User: The target is DNA polymerase V from Serratia.

Target sequence: MARRGEESWAFELARKREPTGRWIITVADFLRELQGVGFDWSPSQANEYIKFYQPTWRLQVEGDYGLNTYYKYSMNQ

Starting antibody Fv, with heavy (HC) and light (LC) chains each numbered sequentially: VH: QVQLVQSGAEVKKPGASVKVSCKASGYTFTKAYMHWVRQAPGQGLEWMGYIQPKDGITNYHQNFKDRVTMTRDTSISTAYMELSRLRSDDTAVYYCARSSSYGEDDDDDDPWGQGTTVTVSS VL: DIVMSQSPSSLSASVGDRVTITCKSSQSLRLSFKGANALAWYQQKPGKSPKLLIYWASTRESGVPDRFSGSGSGTDFTLTISSLQPEDFATYYCQQDKRSYTFGQGTKLEIK

Folding the sequences together gives this model.
């Protein structure tokens, strides 16, 4: 199946598990990991990636300049 | 070489369930998504969903979310798709297909399994 | 879902012909983070699983002959076979991967 890209690697490196077992990711951390693998994205591009390529994740907190925080929702939704 | 080998053909009655397996080899199983796609006789391709093998996260197409369960066993690099409450229009060839989700170098192709024929008849 | 419409549904052609298949999407397939369109082309021969030919609208998969080319952007896309060979008679599918996954209905290419 098509959907090639190294951006998923940076997403996996940037996400972290809360003590409750819920996953979160910040766009700030995602952008930092993206730079580490050679991508110089804007917050808008990072948010676009999450919207389309990480659709199981939901907006938790809307941050300044698009530096949002997302969490992974239950698959029952 | 990357290879996906699926379980054999199934014949089922309406109301039953079927579980198809897909054994992966030739790459790091946890570094790529596994998709399930079906094709009814004489019809096109229909995407059912995917699983991320590293942590078991799934994303199902709305048409299947109430009847499909996708799982994996990372110790034997195998993905599974189970479809419940079968009906005659679930008769199809079911494929597993890999998509790269991490920065692995390009392969010769994104491989598909050989397909598993599931026949649902009363 | 993003709806994918292929044209024609079938066509007949001779070895050596130039063949063009079109695909239209109900929404733009452009992704700014990719700098590309989320559109792929597959070839499927009878009794076989599909084979990826083109991804990102115009990038050939490794091992795919140069006679296969993809073009287009936004909502309108084209697969071209510049000089048809006997092994190219198959069904061709376009597929979007911007939002979920949707295949076109297929284009059957037959020998004339």
């Amino acid at each position: 199946m098509a959907r090639r890209g190294e951006e998923s690697w940076a997403f996996e490196l940037a996400r972290k598990r809360e003590p409750t077992g819920r996953w979160i990711i910040t766009v700030a951390d995602f952008l930092r990991e993206l730079q580490g693998v050679g991508f110089d994205w804007s917050p808008s591009q990072a948010n676009e990636y999450i919207k389309f390529y990480q659709p199981t994740w939901r907006l938790q907190v809307e941050g300044d300049y698009g530096l949002n925080t997302y969490y992974k929702y239950s698959m029952n939704q | 070489q990357v290879q996906l080998v699926q379980s054999g053909a199934e014949v089922k009655k309406p109301g039953a369930s079927v579980k198809v397996s897909c054994k992966a080899s030739g790459y790091t199983f946890t570094k790529a998504y596994m998709h399930w796609v079906r094709q009814a006789p004489g019809q096109g391709l229909e995407w059912m969903g995917y699983i991320q093998p590293k942590d078991g996260i799934t994303n199902y197409h709305q048409n299947f979310k109430d009847r499909v369960t996708m799982t994996r066993d990372t110790s034997i690099s195998t993905a599974y798709m189970e479809l419940s409450r079968l009906r005659s229009d679930d008769t199809a060839v079911y494929y597993c297909a890999r998509s790269s989700s991490y920065g692995e170098d390009d392969d010769d192709d994104d491989p598909w399994g050989q397909g598993t024929t599931v026949t649902v008849s009363s | 879902d993003i709806v994918m419409s292929q044209s024609p549904s079938s066509l007949s052609a001779s070895v050596g012909d130039r063949v063009t298949i079109t695909c239209k999407s109900s929404q733009s397939l452009r992704l700014s983070f990719k700098g590309a369109n989320a559109l792929a082309w597959y070839q499927q021969k009878p009794g076989k699983s599909p084979k990826l030919l083109i991804y990102w609208a115009s990038t050939r998969e490794s091992g795919v002959p140069d006679r296969f080319s993809g073009s287009g952007s936004g909502t309108d896309f084209t697969l071209t076979i510049s000089s048809l060979q006997p092994e190219d008679f198959a069904t061709y599918y376009c597929q979007q991967d911007k939002r979920s996954y949707t295949f076109g209905q297929g284009t059957k290419l037959e020998i004339k």

All structures and binding changes discussed here are computational predictions, not experimental observations.

What happens in the first round, with LC Phe33 to Ile and LC Tyr101 to Asn?

Reply: The modelled interface deteriorates sharply. LC Phe33, in CDR-L1, originally nestles against target Glu7, Trp41, Gln45, Glu48, Tyr49 and Tyr53. LC Tyr101, in CDR-L3, contacts target Met1 and hydrogen-bonds to Arg3. The variant cannot be placed reliably. Lost aromatic packing is a plausible cause, though the two effects cannot be separated.

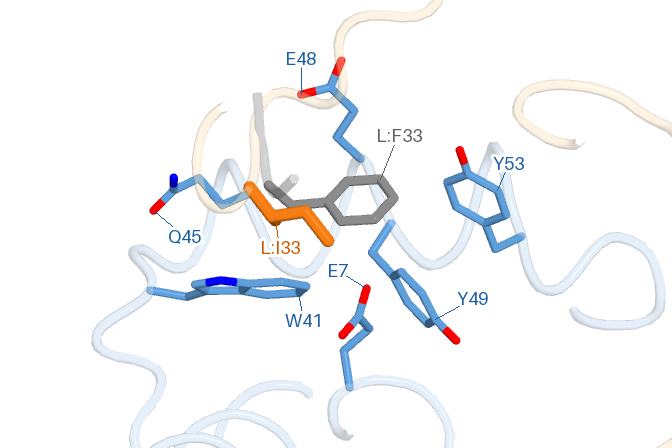
LC Phe33 to Ile, with the old side chain gray, the new one orange, and target Glu7, Trp41, Gln45, Glu48, Tyr49 and Tyr53 blue. Dashes in these pictures mark polar contacts in a single prediction; some don't hold up in repeat predictions, and the text doesn't count them.

User: What about HC Asn59 to Gly with LC Ser100 to Leu?

Reply: The calculation disfavors the pair. HC Asn59, in CDR-H2, rests against target Thr56, while LC Ser100 only grazes target Arg3. Glycine removes a contacting side chain and leucine adds bulk, but without a dependable pose, either explanation is tentative.

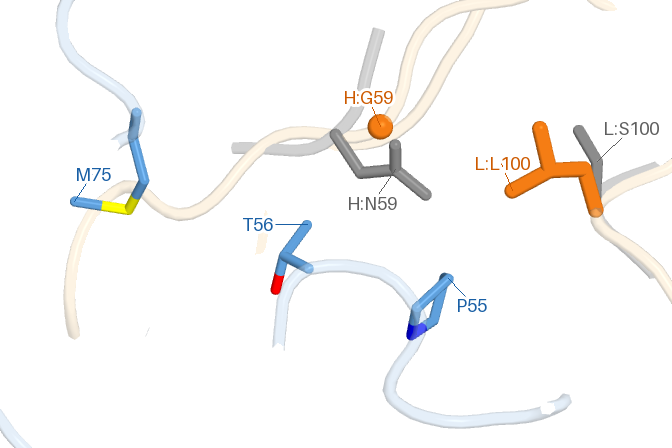
LC Ser100 to Leu and HC Asn59 to Gly, with target Pro55, Thr56 and Met75.

User: And HC Tyr33 to Arg with HC Asp55 to Glu?

Reply: This is strongly disfavored, so the starting design remains the current lead. HC Tyr33, in CDR-H1, brushes target Gln54. HC Asp55, in CDR-H2, forms a salt bridge with target Arg15 while lying near the like-charged Glu12. No reliable binding mode emerges. Glutamate preserves the charge, so its extra length or the ring's replacement by arginine may be responsible.

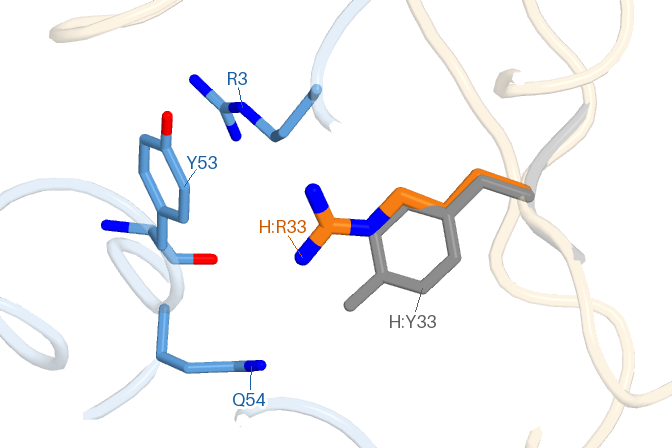
HC Tyr33 to Arg, overlaid on the earlier pose, with target Arg3, Tyr53 and Gln54.

User: How do HC Lys31 to Arg and LC Asp97 to Glu fare?

Reply: The modelled interface improves, and both enter the current lead. HC position 31 has no persistent target contact with either residue. In CDR-L3, LC Asp97 contacts target Arg3, whereas glutamate lies against Met1 and Ala2, hydrogen-bonds to the Ala2 backbone and makes a backbone hydrogen bond to Tyr53. Its longer reach may outweigh losses elsewhere, including the salt bridge from LC Lys34 to target Glu7, but this round isolates neither substitution.

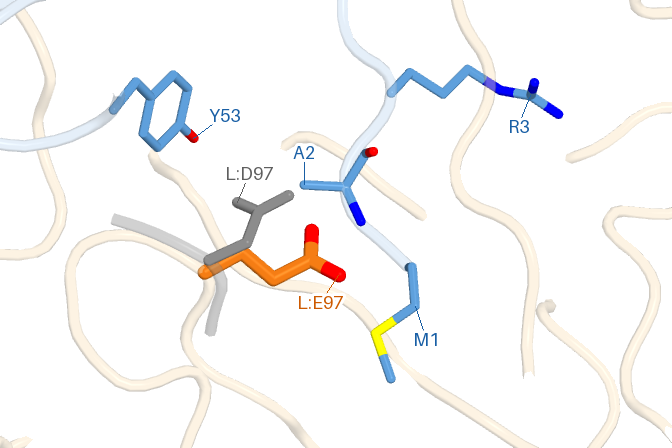
LC Asp97 to Glu, with target Met1, Ala2, Arg3 and Tyr53.

User: What does LC Ser32 to Glu do?

Reply: The modelled interface deteriorates. This CDR-L1 serine makes backbone hydrogen bonds with target Gln45 and Glu48, plus a side-chain bond to Glu48. Glutamate lies against Glu48 but keeps only the backbone bond to it. Replacing a hydroxyl donor with an acid beside another acid may be costly in this design.

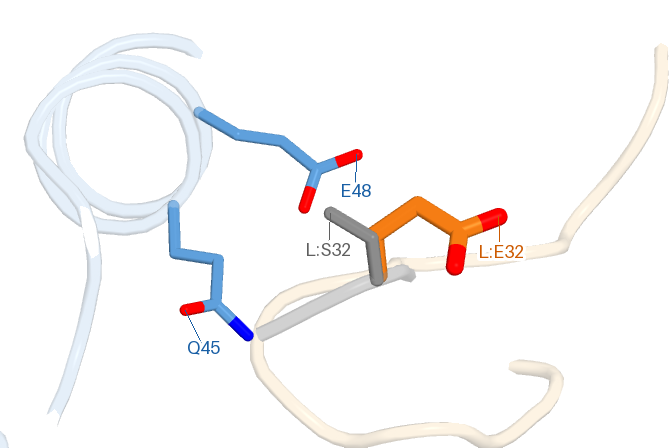
LC Ser32 to Glu, with target Gln45 and Glu48.

User: And HC Asp55 to Ile?

Reply: The calculation heavily disfavors it. The salt bridge to target Arg15 disappears, and the antibody adopts a different pose, with the isoleucine against target Glu48 and Phe52. This suggests that the aspartate helps set the antibody's orientation.

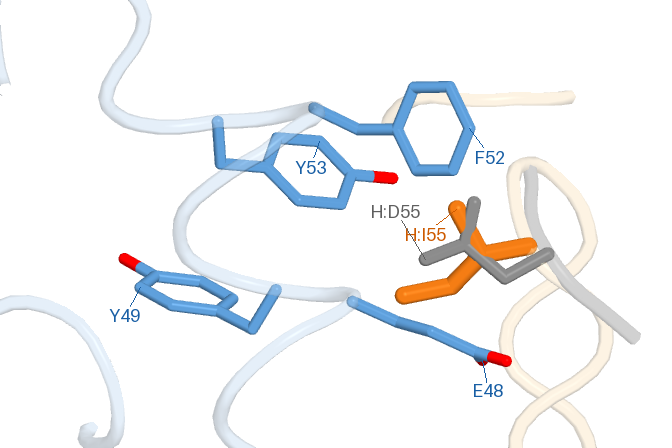
HC Asp55 to Ile, with the earlier binder overlaid on the new pose beside target Glu48, Tyr49, Phe52 and Tyr53.

User: What follows from HC Ser100 to Pro and HC Glu104 to Gly?

Reply: The pair is favored by the calculation and joins the current lead. In CDR-H3, proline retains serine's contact with target Arg3. HC Glu104 has no lasting contact, and its replacement just skims target Glu6, but neighboring HC Gly103 gains a backbone hydrogen bond to that residue. HC Arg31 also now meets target Trp9. Proline may brace the loop while glycine removes a negative charge near Glu6, though their contributions are unresolved.

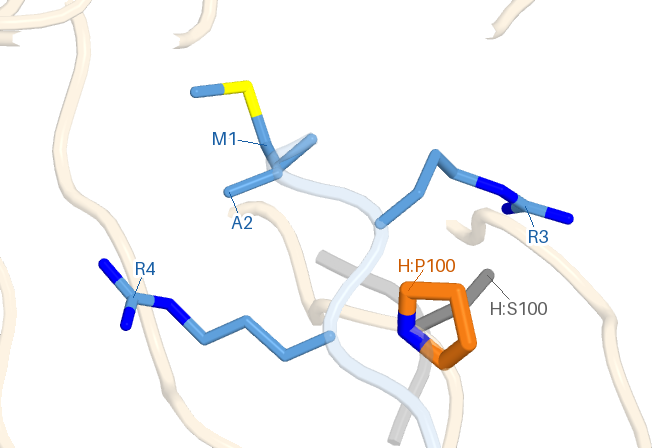
HC Ser100 to Pro, with target Met1, Ala2, Arg3 and Arg4.

User: How about HC Tyr102 to Lys with LC Lys98 to Ile?

Reply: The modelled interface deteriorates markedly. HC Tyr102 lies against target Ser8 and Trp9 and hydrogen-bonds to Glu12. Lysine instead engages the target's Arg4 backbone and forms a salt bridge with Glu6, while HC Gly103 loses its bond there. LC position 98 contacts target Phe52 either way. The new charge pair may be a poor trade for aromatic packing on the helix, although the LC substitution could also contribute.

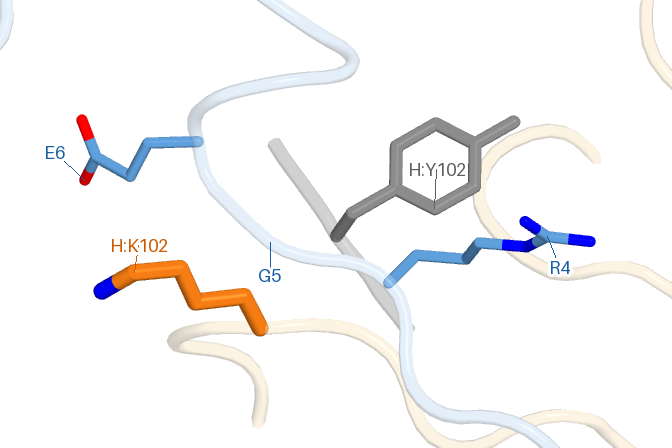
HC Tyr102 to Lys, with the earlier binder overlaid on the new pose beside target Arg4, Gly5 and Glu6.

User: What of HC Gly56 to Phe and LC Gln95 to Met?

Reply: Together they are strongly disfavored. HC Gly56 lightly touches target Met75 and Asn76, and LC Gln95 grazes target Met1. The variant has no trustworthy placement. A bulky ring might crowd CDR-H2, but such faint contacts do not explain the result.

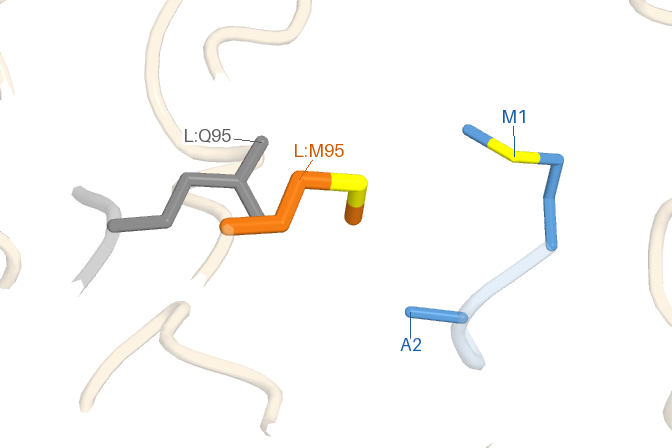
LC Gln95 to Met, with target Met1 and Ala2.

User: And HC Tyr33 to Pro with HC Tyr102 to Leu?

Reply: The modelled interface deteriorates greatly. In the current lead, HC Tyr33 contacts target Arg4 and hydrogen-bonds to Gln54, while HC Tyr102 engages target Ser8, Trp9 and Glu12. The variant's pose is uncertain. Neither replacement offers an aromatic ring or hydroxyl, and proline may also distort CDR-H1, so either could be responsible.

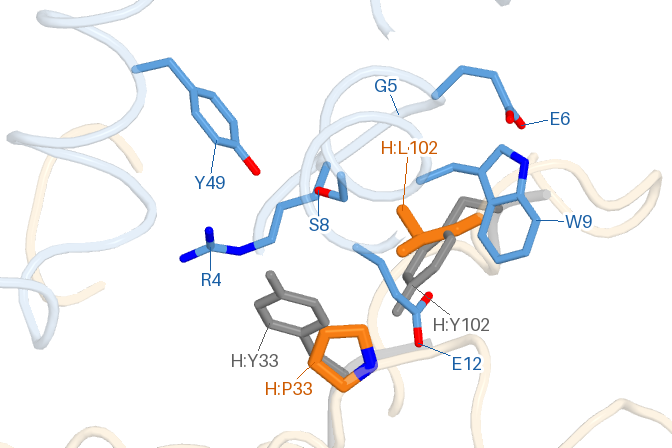
HC Tyr102 to Leu and HC Tyr33 to Pro, overlaid on the earlier pose, with target residues including Arg4, Ser8, Trp9 and Glu12.

User: What happens with LC Arg99 to Glu?

Reply: The modelled interface improves, making this the current lead. The CDR-L3 arginine sits close to target Lys51, another positive charge. Glutamate removes that pairing and preserves the contact with target Phe52. No new salt bridge appears, so relief of repulsion is the likely explanation.

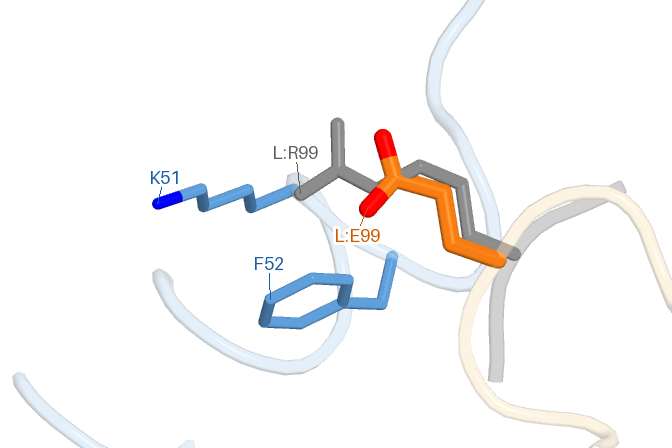
LC Arg99 to Glu, with target Lys51 and Phe52.

User: How about LC Ser32 to Lys with LC Lys98 to Asp?

Reply: The calculation strongly disfavors them. LC Ser32 hydrogen-bonds with target Gln45 and Glu48, and LC Lys98 leans on target Phe52. Although lysine might seem to complement Glu48, no convincing pose results. It may fit poorly there, or the short, charged aspartate may be a poor partner for Phe52.

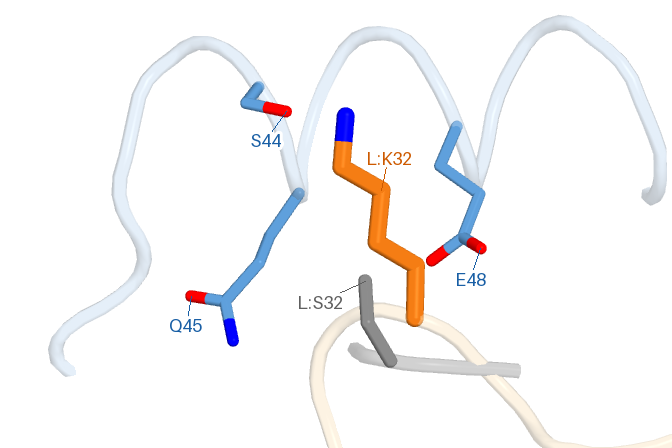
LC Ser32 to Lys, overlaid on the earlier pose, with target Ser44, Gln45 and Glu48.

User: What does LC Ser32 to Glu do in the current lead?

Reply: The modelled interface is essentially unchanged in quality, and serine stays. Of serine's hydrogen bonds, glutamate again keeps only the backbone bond to target Glu48. Elsewhere, HC Tyr102 gains contact with target Gly5, and LC Glu61 loses its salt bridge to target Arg3. The earlier penalty seems to depend on the surrounding design, for reasons the contacts leave unclear.

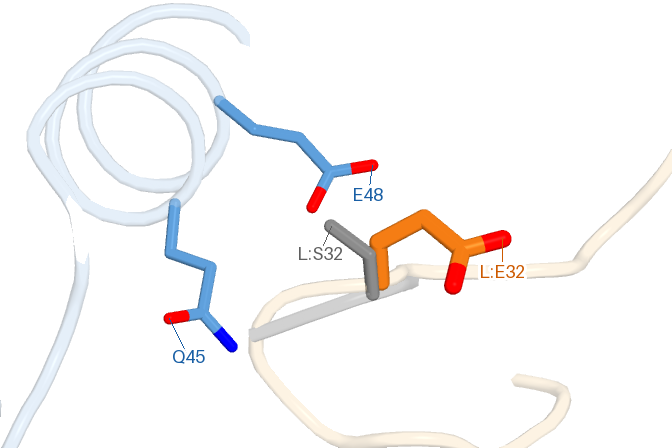
LC Ser32 to Glu, beside target Gln45 and Glu48.

User: And HC Asp55 to Thr?

Reply: The modelled interface deteriorates severely. Aspartate pairs with target Arg15 and contacts Met75, whereas threonine merely brushes Leu13. The pose shifts: HC Tyr33 trades its bond to target Gln54 for bonds to Trp9 and Glu12, and HC Ile57 leaves target Lys72. As with isoleucine, a neutral side chain appears unable to hold the original orientation.

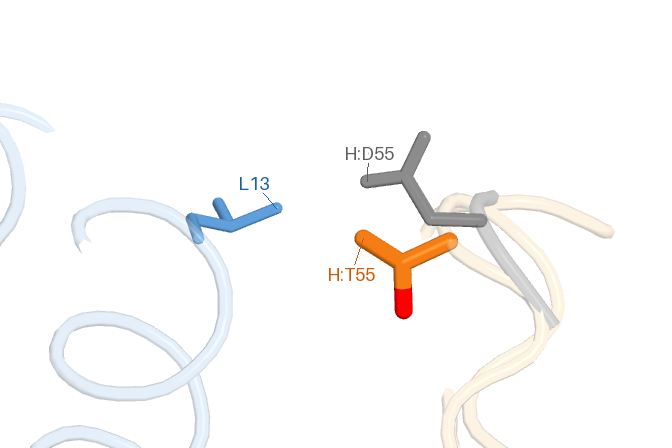
HC Asp55 to Thr, with the earlier binder overlaid on the new pose beside target Leu13.

User: What about HC Asp55 to Val with HC Gly104 to Glu?

Reply: This pair is heavily disfavored by the calculation. Valine cannot form the salt bridge to target Arg15, and glutamate restores an acid where glycine approaches target Glu6. The complex cannot be modelled with confidence. The result fits the other HC Asp55 replacements, though either substitution may contribute.

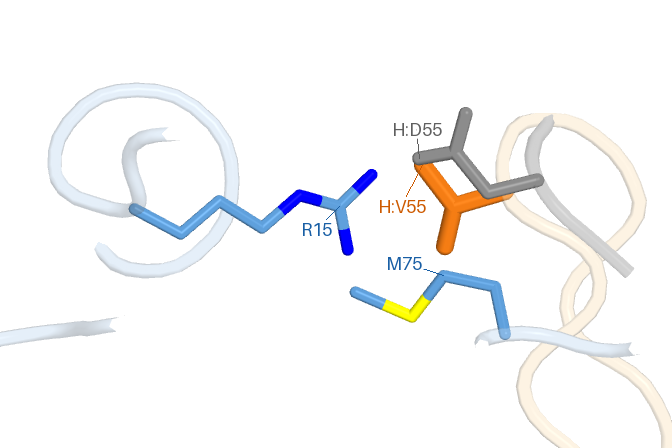
HC Asp55 to Val, overlaid on the earlier pose, with target Arg15 and Met75.

User: How does LC Glu97 to Asp fare?

Reply: The calculation disfavors it, so glutamate stays. Aspartate returns to target Arg3 and gives up the bonds to Ala2 and Tyr53. HC Tyr33 and LC Tyr101 also lose packing against target Arg4 and Ala2, respectively. Gains elsewhere, including a salt bridge from HC Lys54 to target Glu12, apparently do not compensate. This reversal isolates LC position 97 and suggests that length matters, since the charge is the same.

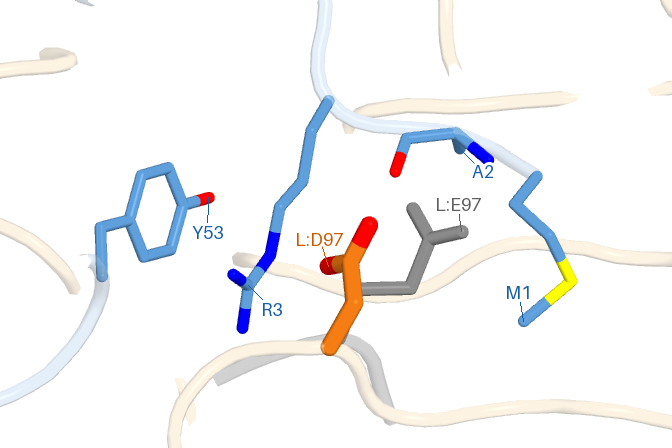
LC Glu97 to Asp, with target Met1, Ala2, Arg3 and Tyr53.

User: Which design comes out best overall?

Reply: It carries HC Lys31 to Arg, HC Ser100 to Pro, HC Glu104 to Gly, LC Asp97 to Glu and LC Arg99 to Glu. The calculation strongly favors it over the start, and its interface is predicted with confidence.

Its sequence is: VH: QVQLVQSGAEVKKPGASVKVSCKASGYTFTRAYMHWVRQAPGQGLEWMGYIQPKDGITNYHQNFKDRVTMTRDTSISTAYMELSRLRSDDTAVYYCARSPSYGGDDDDDDPWGQGTTVTVSS VL: DIVMSQSPSSLSASVGDRVTITCKSSQSLRLSFKGANALAWYQQKPGKSPKLLIYWASTRESGVPDRFSGSGSGTDFTLTISSLQPEDFATYYCQQEKESYTFGQGTKLEIK

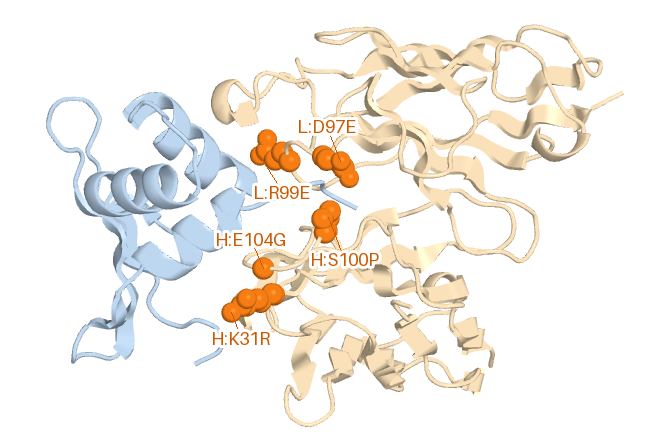
The final complex, with the target pale blue, the binder pale orange and side chains that differ from the start as orange spheres.

User: What does this target want from a binder?

Reply: The predictions favor well-placed acids, as single substitutions show. HC Asp55 pairs with target Arg15, the longer LC Glu97 reaches the target's Ala2 backbone, and LC Glu99 avoids a positive charge beside target Lys51.

They also favor keeping aromatic side chains: LC Phe33 against target Trp41, Tyr49 and Tyr53, HC Tyr102 along target Ser8, Trp9 and Glu12, and HC Tyr33 and LC Tyr101 near the target's N-terminus. That evidence comes from paired substitutions, as does the preference for HC Pro100 with HC Gly104. HC His35, Val37 and Trp112 surround target Met1 in the model, but remain untested.

The calculation argues against neutral replacements for HC Asp55, shortening LC Glu97, or stripping away those rings. At LC position 32, neither charged replacement improves on the small, hydrogen-bonding serine in the designs tried. A new salt bridge is not enough to make a design favored when existing packing and hydrogen bonds are lost along the way.